The starting design is a 94-residue minibinder whose two helices lie against a phage tail assembly chaperone from Xanthomonadales.

Target sequence: MAKLSLNPSPTFDQVVKIPVPAGEAPVKCTFKHRGRKELQVFLEDIKGMTTEEVVRAVVLGWDLDDAFTPENVERLCNEYPGAGAAIFNTYIVEASGARKGN

Starting binder sequence: SIEFLEERIEKLRELLRKLRESIRKLREDRAKRAKFYQDKIRNADEEEAEEYKREYKKESEGSFHLLASLAKQLQMVREELEEEEEELEEAEEE

Helix 2 supplies most of the interface. Its F64 and L67 meet a largely nonpolar patch around target F88, while K53, K57, K72 and E79 form salt bridges on either side. Helix 1 reaches the target near P19 and V93.

All structures and binding effects here come from computation, not measurement. Each candidate is compared with the reference, the best design so far.

## Candidate 1

Does L16V weaken the interaction between binder and target?

Yes, it is predicted to weaken it. Binder L16, in helix 1, has no lasting target contact, and the variant cannot be placed reliably, so the contacts leave this result unexplained.

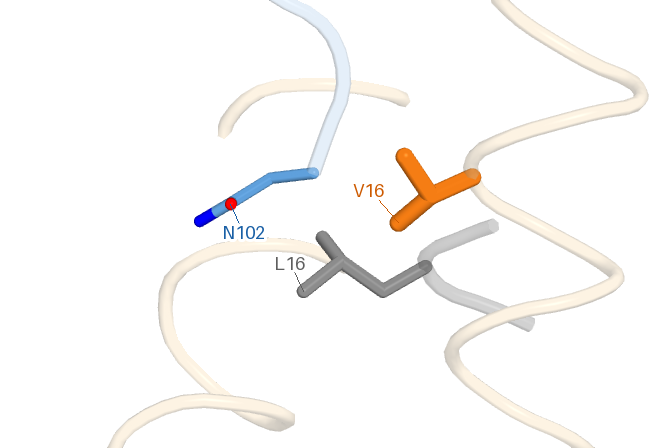
The L16V swap, with the old side chain in gray, the new one in orange and target N102 in blue. Only one of the repeated predictions is pictured each time, with dashes for its possible hydrogen bonds; the text goes by what most predictions agree on, which may be fewer bonds.

## Candidate 2

True or false: the variant with L67G and R78H would outperform the reference.

False, it is expected to underperform. Binder L67 rests against target F88, N89 and I92, while R78, further along helix 2, only grazes target S96. Losing leucine's nonpolar surface is a plausible cause, but the swaps come together and the new pose is uncertain.

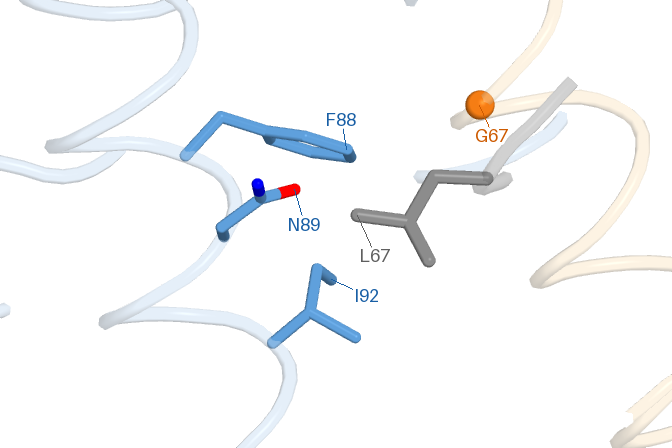
L67G beside target F88, N89 and I92.

## Candidate 3

What happens to affinity when Q75I and E79N are introduced into helix 2?

Predicted affinity rises sharply, and both swaps carry forward. Binder Q75 touches target Q40, whereas isoleucine also reaches L39 and S96. Binder N79 gives up glutamate's salt bridge to target R36 and hydrogen bond to Q40. Broader nonpolar packing may outweigh those losses, though neither swap is tested alone.

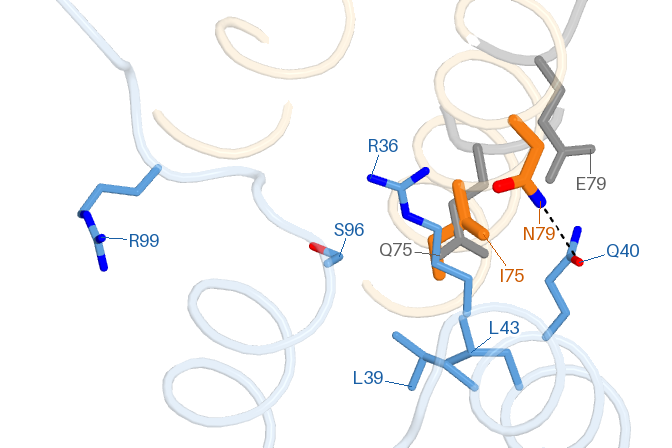
Q75I and E79N with target R36, L39, Q40 and S96.

## Candidate 4

Does pairing R27Y with I75S favor binding or disfavor it?

It strongly disfavors predicted binding. In the reference, binder R27 in helix 1 meets target N89 and V93, and binder I75 covers the patch around target L39. Small, polar serine would probably fill that space poorly, but tyrosine may also contribute, and there is no dependable pose to inspect.

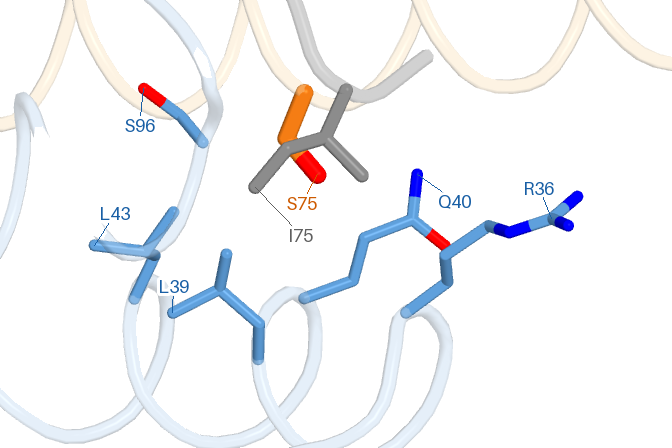
I75S with target L39, Q40 and S96.

## Candidate 5

After R78V and E82Y, does the binder attach better than before?

No, it is predicted to attach far less well. Late in helix 2, R78 hydrogen-bonds to the backbone of target S96, and E82 forms a salt bridge with target R36. Both replacements merely brush R36. Removing a positive charge near that arginine apparently cannot repay the lost polar bonds.

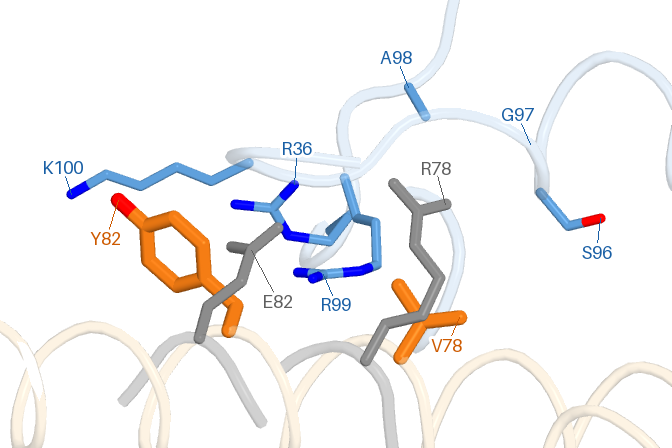
R78V and E82Y near target R36 and S96 through K100.

## Candidate 6

Does L67G alone weaken the interaction?

Yes, the modelled interaction weakens. Glycine has no side chain to replace leucine against target F88, N89 and I92, and those contacts vanish. This patch seems to reward nonpolar cover, and glycine's flexibility may also unsettle helix 2.

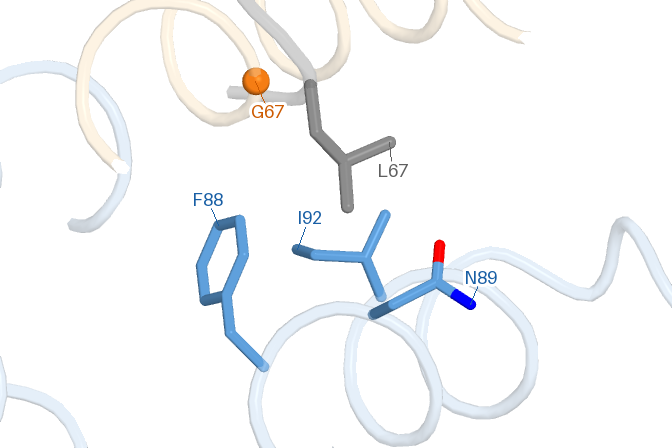
L67G facing target F88, N89 and I92.

## Candidate 7

True or false: the R27Q variant would outperform the reference.

True, it is predicted to bind better, and it becomes the reference. Glutamine keeps the hydrogen bond to target N89 but sheds arginine's packing against N89 and V93. A shorter, neutral side chain may make that bond at less cost, although no new contact explains the gain.

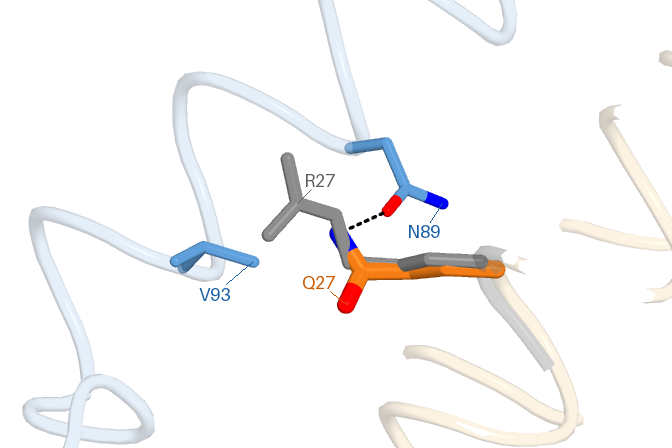
R27Q beside target N89 and V93.

## Candidate 8

What happens to affinity when R30L and Y56H are introduced?

Computed affinity rises, and both swaps are kept. In helix 1, R30 leans on target A85 and N89, which leucine only skims. In helix 2, histidine retains tyrosine's contact with target P81 but not G82. Meanwhile, binder A68 and A71 gain contact with target I46 and I92, respectively. The smaller side chains may let helix 2 settle closer, but neither earns separate credit.

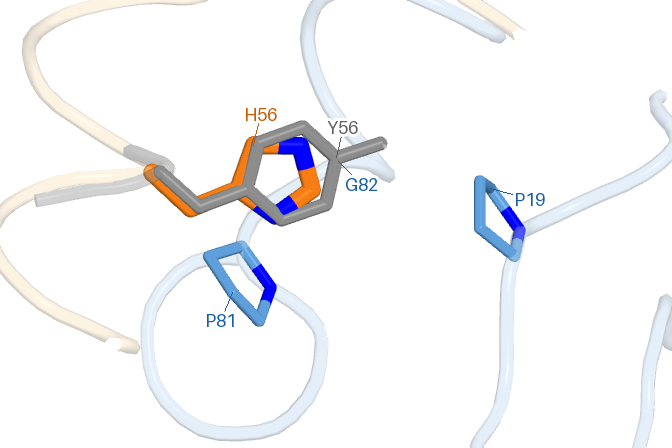
Y56H with target P19, P81 and G82.

## Candidate 9

Do R20L and K72R together favor binding or disfavor it?

They heavily disfavor it in the prediction. Binder R20, in helix 1, hydrogen-bonds to the backbone of target G97 and A98. Leucine touches target V93 and A98, but its side chain cannot make such bonds. In helix 2, R72 preserves lysine's salt bridge to target E44 while bringing positive charge near target K47. Either change could hurt.

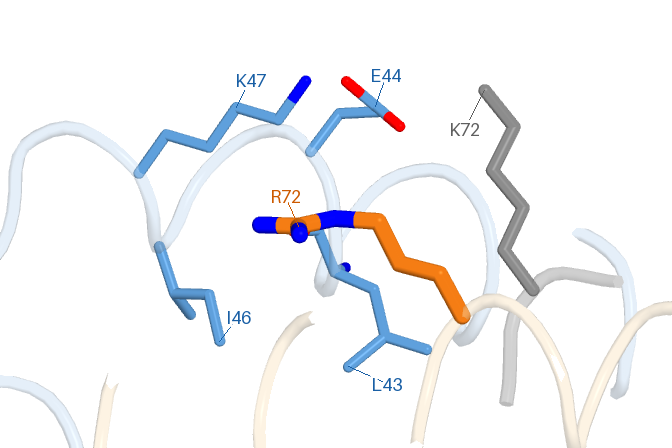
K72R among target L43, E44, I46 and K47.

## Candidate 10

With A68F and I75E, does the binder attach better?

No, its expected attachment is much poorer, and no reliable pose emerges. In the reference's helix 2, A68 nestles against target L43 and I46, and I75 against target L39 and its neighbors. Phenylalanine may crowd the first site, while glutamate may bury a charge in the second.

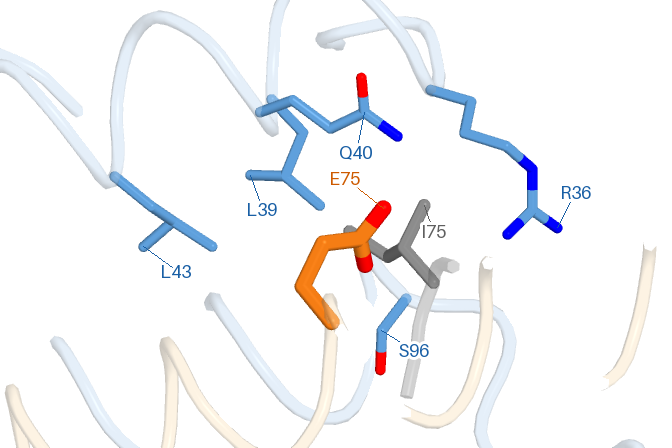
I75E with target R36, L39, Q40 and S96.

## Candidate 11

Do R13Q and A68V weaken the interaction?

Yes, the predicted interaction weakens greatly. Binder position 13, in helix 1, has no persistent target contact before or after. At position 68, alanine meets target L43 and I46, whereas valine meets I46 and F88. Binder R20 also loses hold of target G97 and A98, suggesting a shifted fit, though this pair cannot isolate the cause.

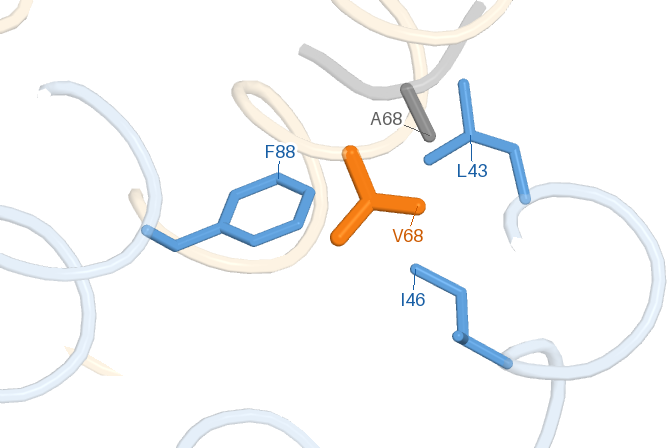
A68V beside target L43, I46 and F88.

## Candidate 12

True or false: the variant with A68V and R78H would outperform the reference.

False, it is predicted to fall far short. Valine again trades target L43 for F88. Histidine loses arginine's contact with target R36 and its bond to the S96 backbone, just grazing A98. Both swaps could play a part.

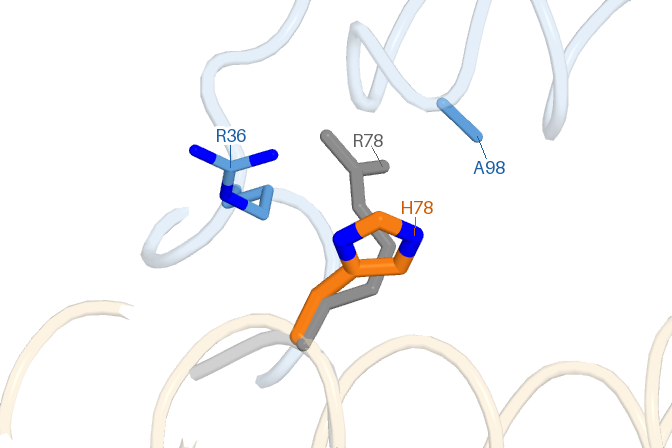
R78H with target R36 and A98, the old binder overlaid on the new pose.

## Candidate 13

What happens to affinity with R20M and L67I?

Modelled affinity falls. Isoleucine touches target F88, N89 and I92 just as leucine does, but methionine loses arginine's bonds to the backbone of target G97 and A98. That points toward binder position 20, although isoleucine's different branching could also matter.

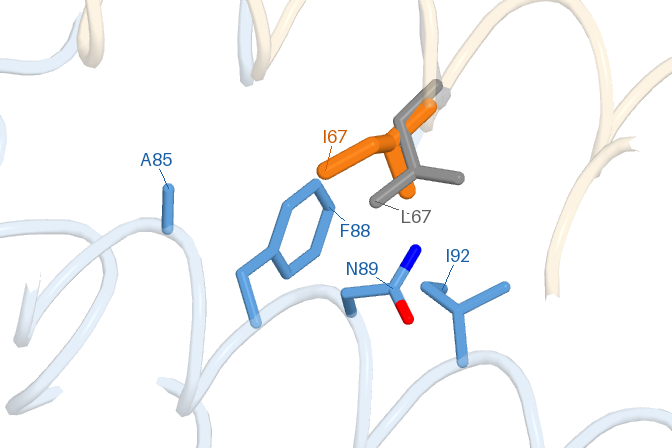
L67I with target A85, F88, N89 and I92.

## Candidate 14

Does A68V by itself favor binding or disfavor it?

It strongly disfavors computed binding. Valine once more exchanges target L43 for F88. Binder S60, L67 and A71 gain contacts, yet on helix 1, R20 lets go of target G97 and A98, and Q27 loses its bond to target N89. A little extra bulk seems enough to reseat the binder, and this swap could account for candidates 11 and 12 too.

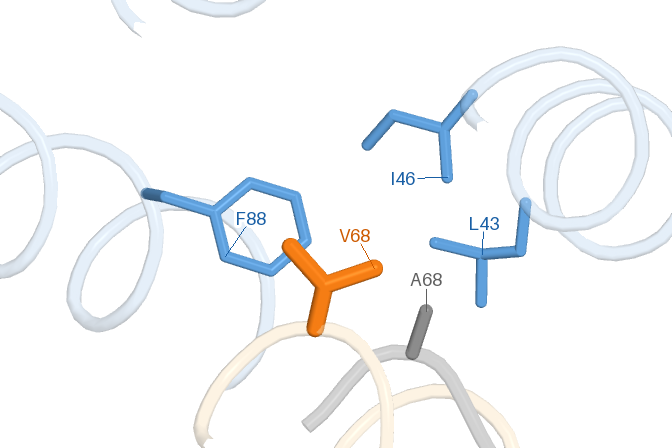
A68V facing target L43, I46 and F88.

## Candidate 15

After K53L and N79A, does the binder attach better?

No, it is predicted to attach much less well. Early in helix 2, K53 forms a salt bridge with target E79, while leucine only lies against target N78 and P81. Binder A79 cannot keep asparagine's hydrogen bond to target R36. Nonpolar contact seems a poor substitute, though each swap's share is unknown.

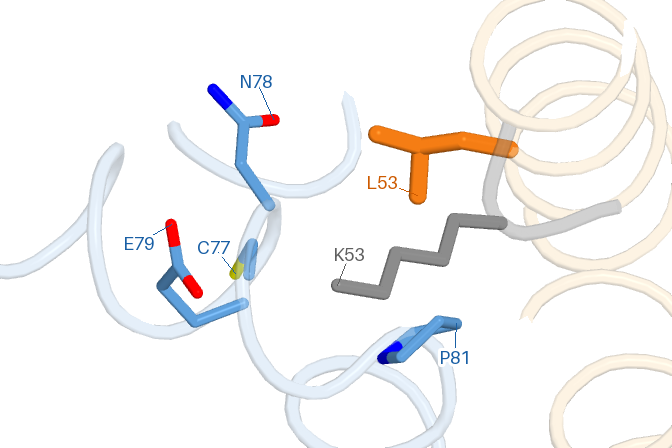
K53L near target C77, N78, E79 and P81.

## Candidate 16

Does L16V weaken the interaction in the current reference?

No, the predicted interaction is essentially unaffected, and the swap is not kept. Neither side chain steadily touches the target. Elsewhere, binder I23 gains contact with target A98 as binder R20 loses its hydrogen bond there. The contrast with candidate 1 suggests that a swap's effect depends on the surrounding design.

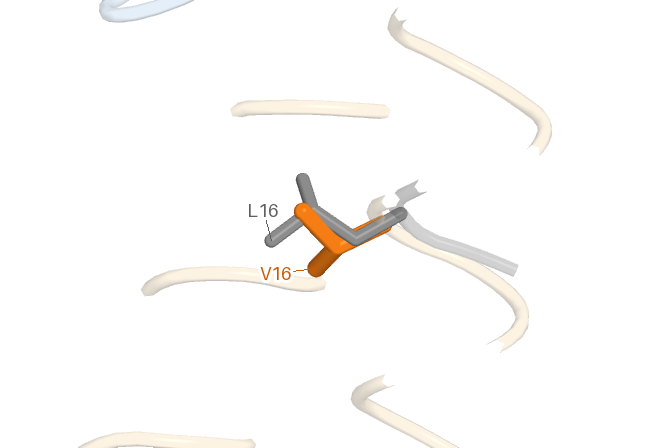
L16V, with no target residue close enough to draw.

## Candidate 17

True or false: the variant with R78K and N79T would outperform the reference.

False, the two are expected to roughly tie, so the reference stays. Lysine preserves the hydrogen bond to the backbone of target S96, and threonine the one to target R36. These positions appear to tolerate replacements that do the same chemical job.

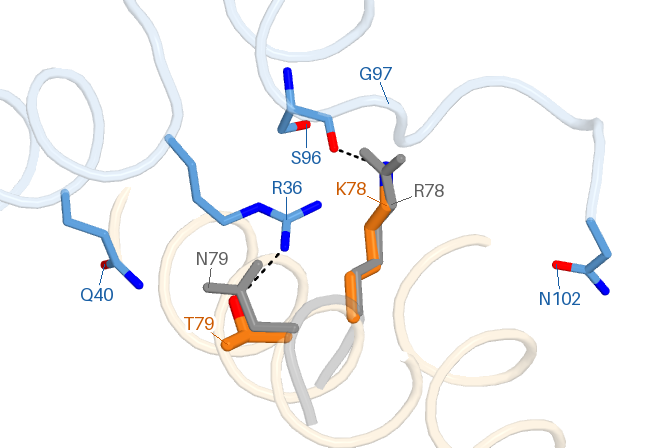
R78K and N79T with target R36, Q40 and S96.

## Candidate 18

What happens to affinity when K57L and E61R enter helix 2?

Predicted affinity falls steeply. Leucine keeps contact with target P81 but forfeits lysine's salt bridge to E52 and hydrogen bond to N78. Binder E61 hydrogen-bonds to the backbone and side chain of target T51, which arginine scarcely reaches. This region probably needs matched polar partners.

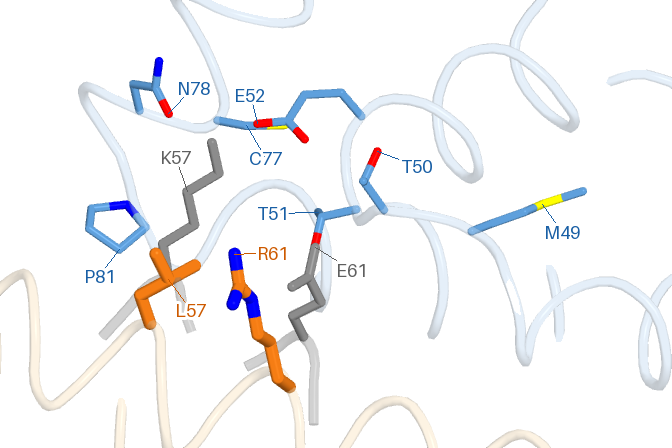
K57L and E61R with target T51, E52, N78 and P81.

## Candidate 19

Do E61L and R78H favor binding or disfavor it?

They markedly disfavor modelled binding. Leucine cannot accept the hydrogen bonds that glutamate receives from target T51. Histidine bonds to target R36 in place of the S96 backbone. Losing the T51 bonds may be costly, but binder position 61 is never changed alone.

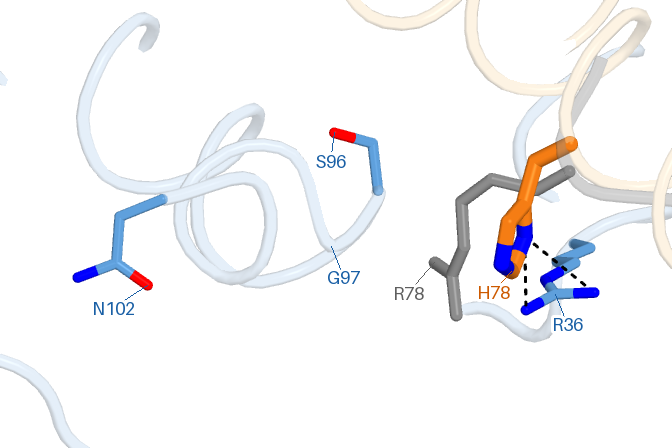
R78H near target R36, S96 and G97.

## What the target wants

The best design is candidate 8, which carries R27Q, R30L, Y56H, Q75I and E79N and is predicted to bind far better than the start.

Final binder sequence: SIEFLEERIEKLRELLRKLRESIRKLQEDLAKRAKFYQDKIRNADEEEAEEYKREHKKESEGSFHLLASLAKQLIMVRNELEEEEEELEEAEEE

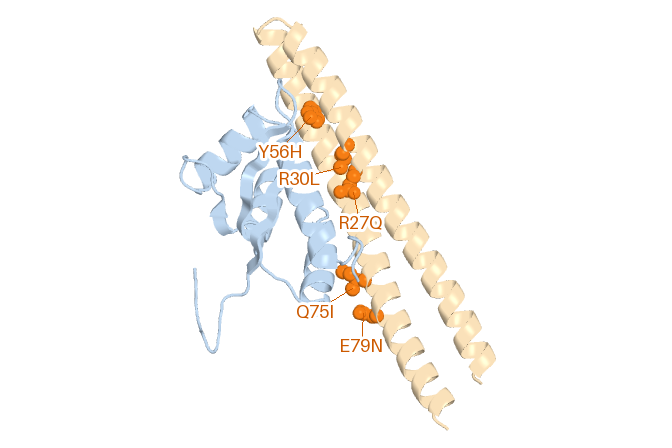
The final complex, with the target in pale blue, the binder in pale orange and side chains that differ from the start as orange spheres.

The predictions favor a nonpolar face on binder helix 2, with leucine at 67 against target F88 and I92, isoleucine at 75 against target L39, and a small alanine at 68 against target L43 and I46. Binder F64 also sits in this face but is never varied.

Around it, they favor matched polar groups: binder K53 and K57 for target E79 and E52, binder E61 for target T51, binder Q27 for target N89, and binder E82 for target R36. Binder positions 20 and 78 appear to want long hydrogen-bond donors that reach the target backbone, and position 79 a small polar side chain.

The clearest things to avoid are glycine at 67 and added bulk at 68. Paired swaps also argue, less directly, against polar residues at 75 and against trading the surrounding polar bonds for nonpolar contact.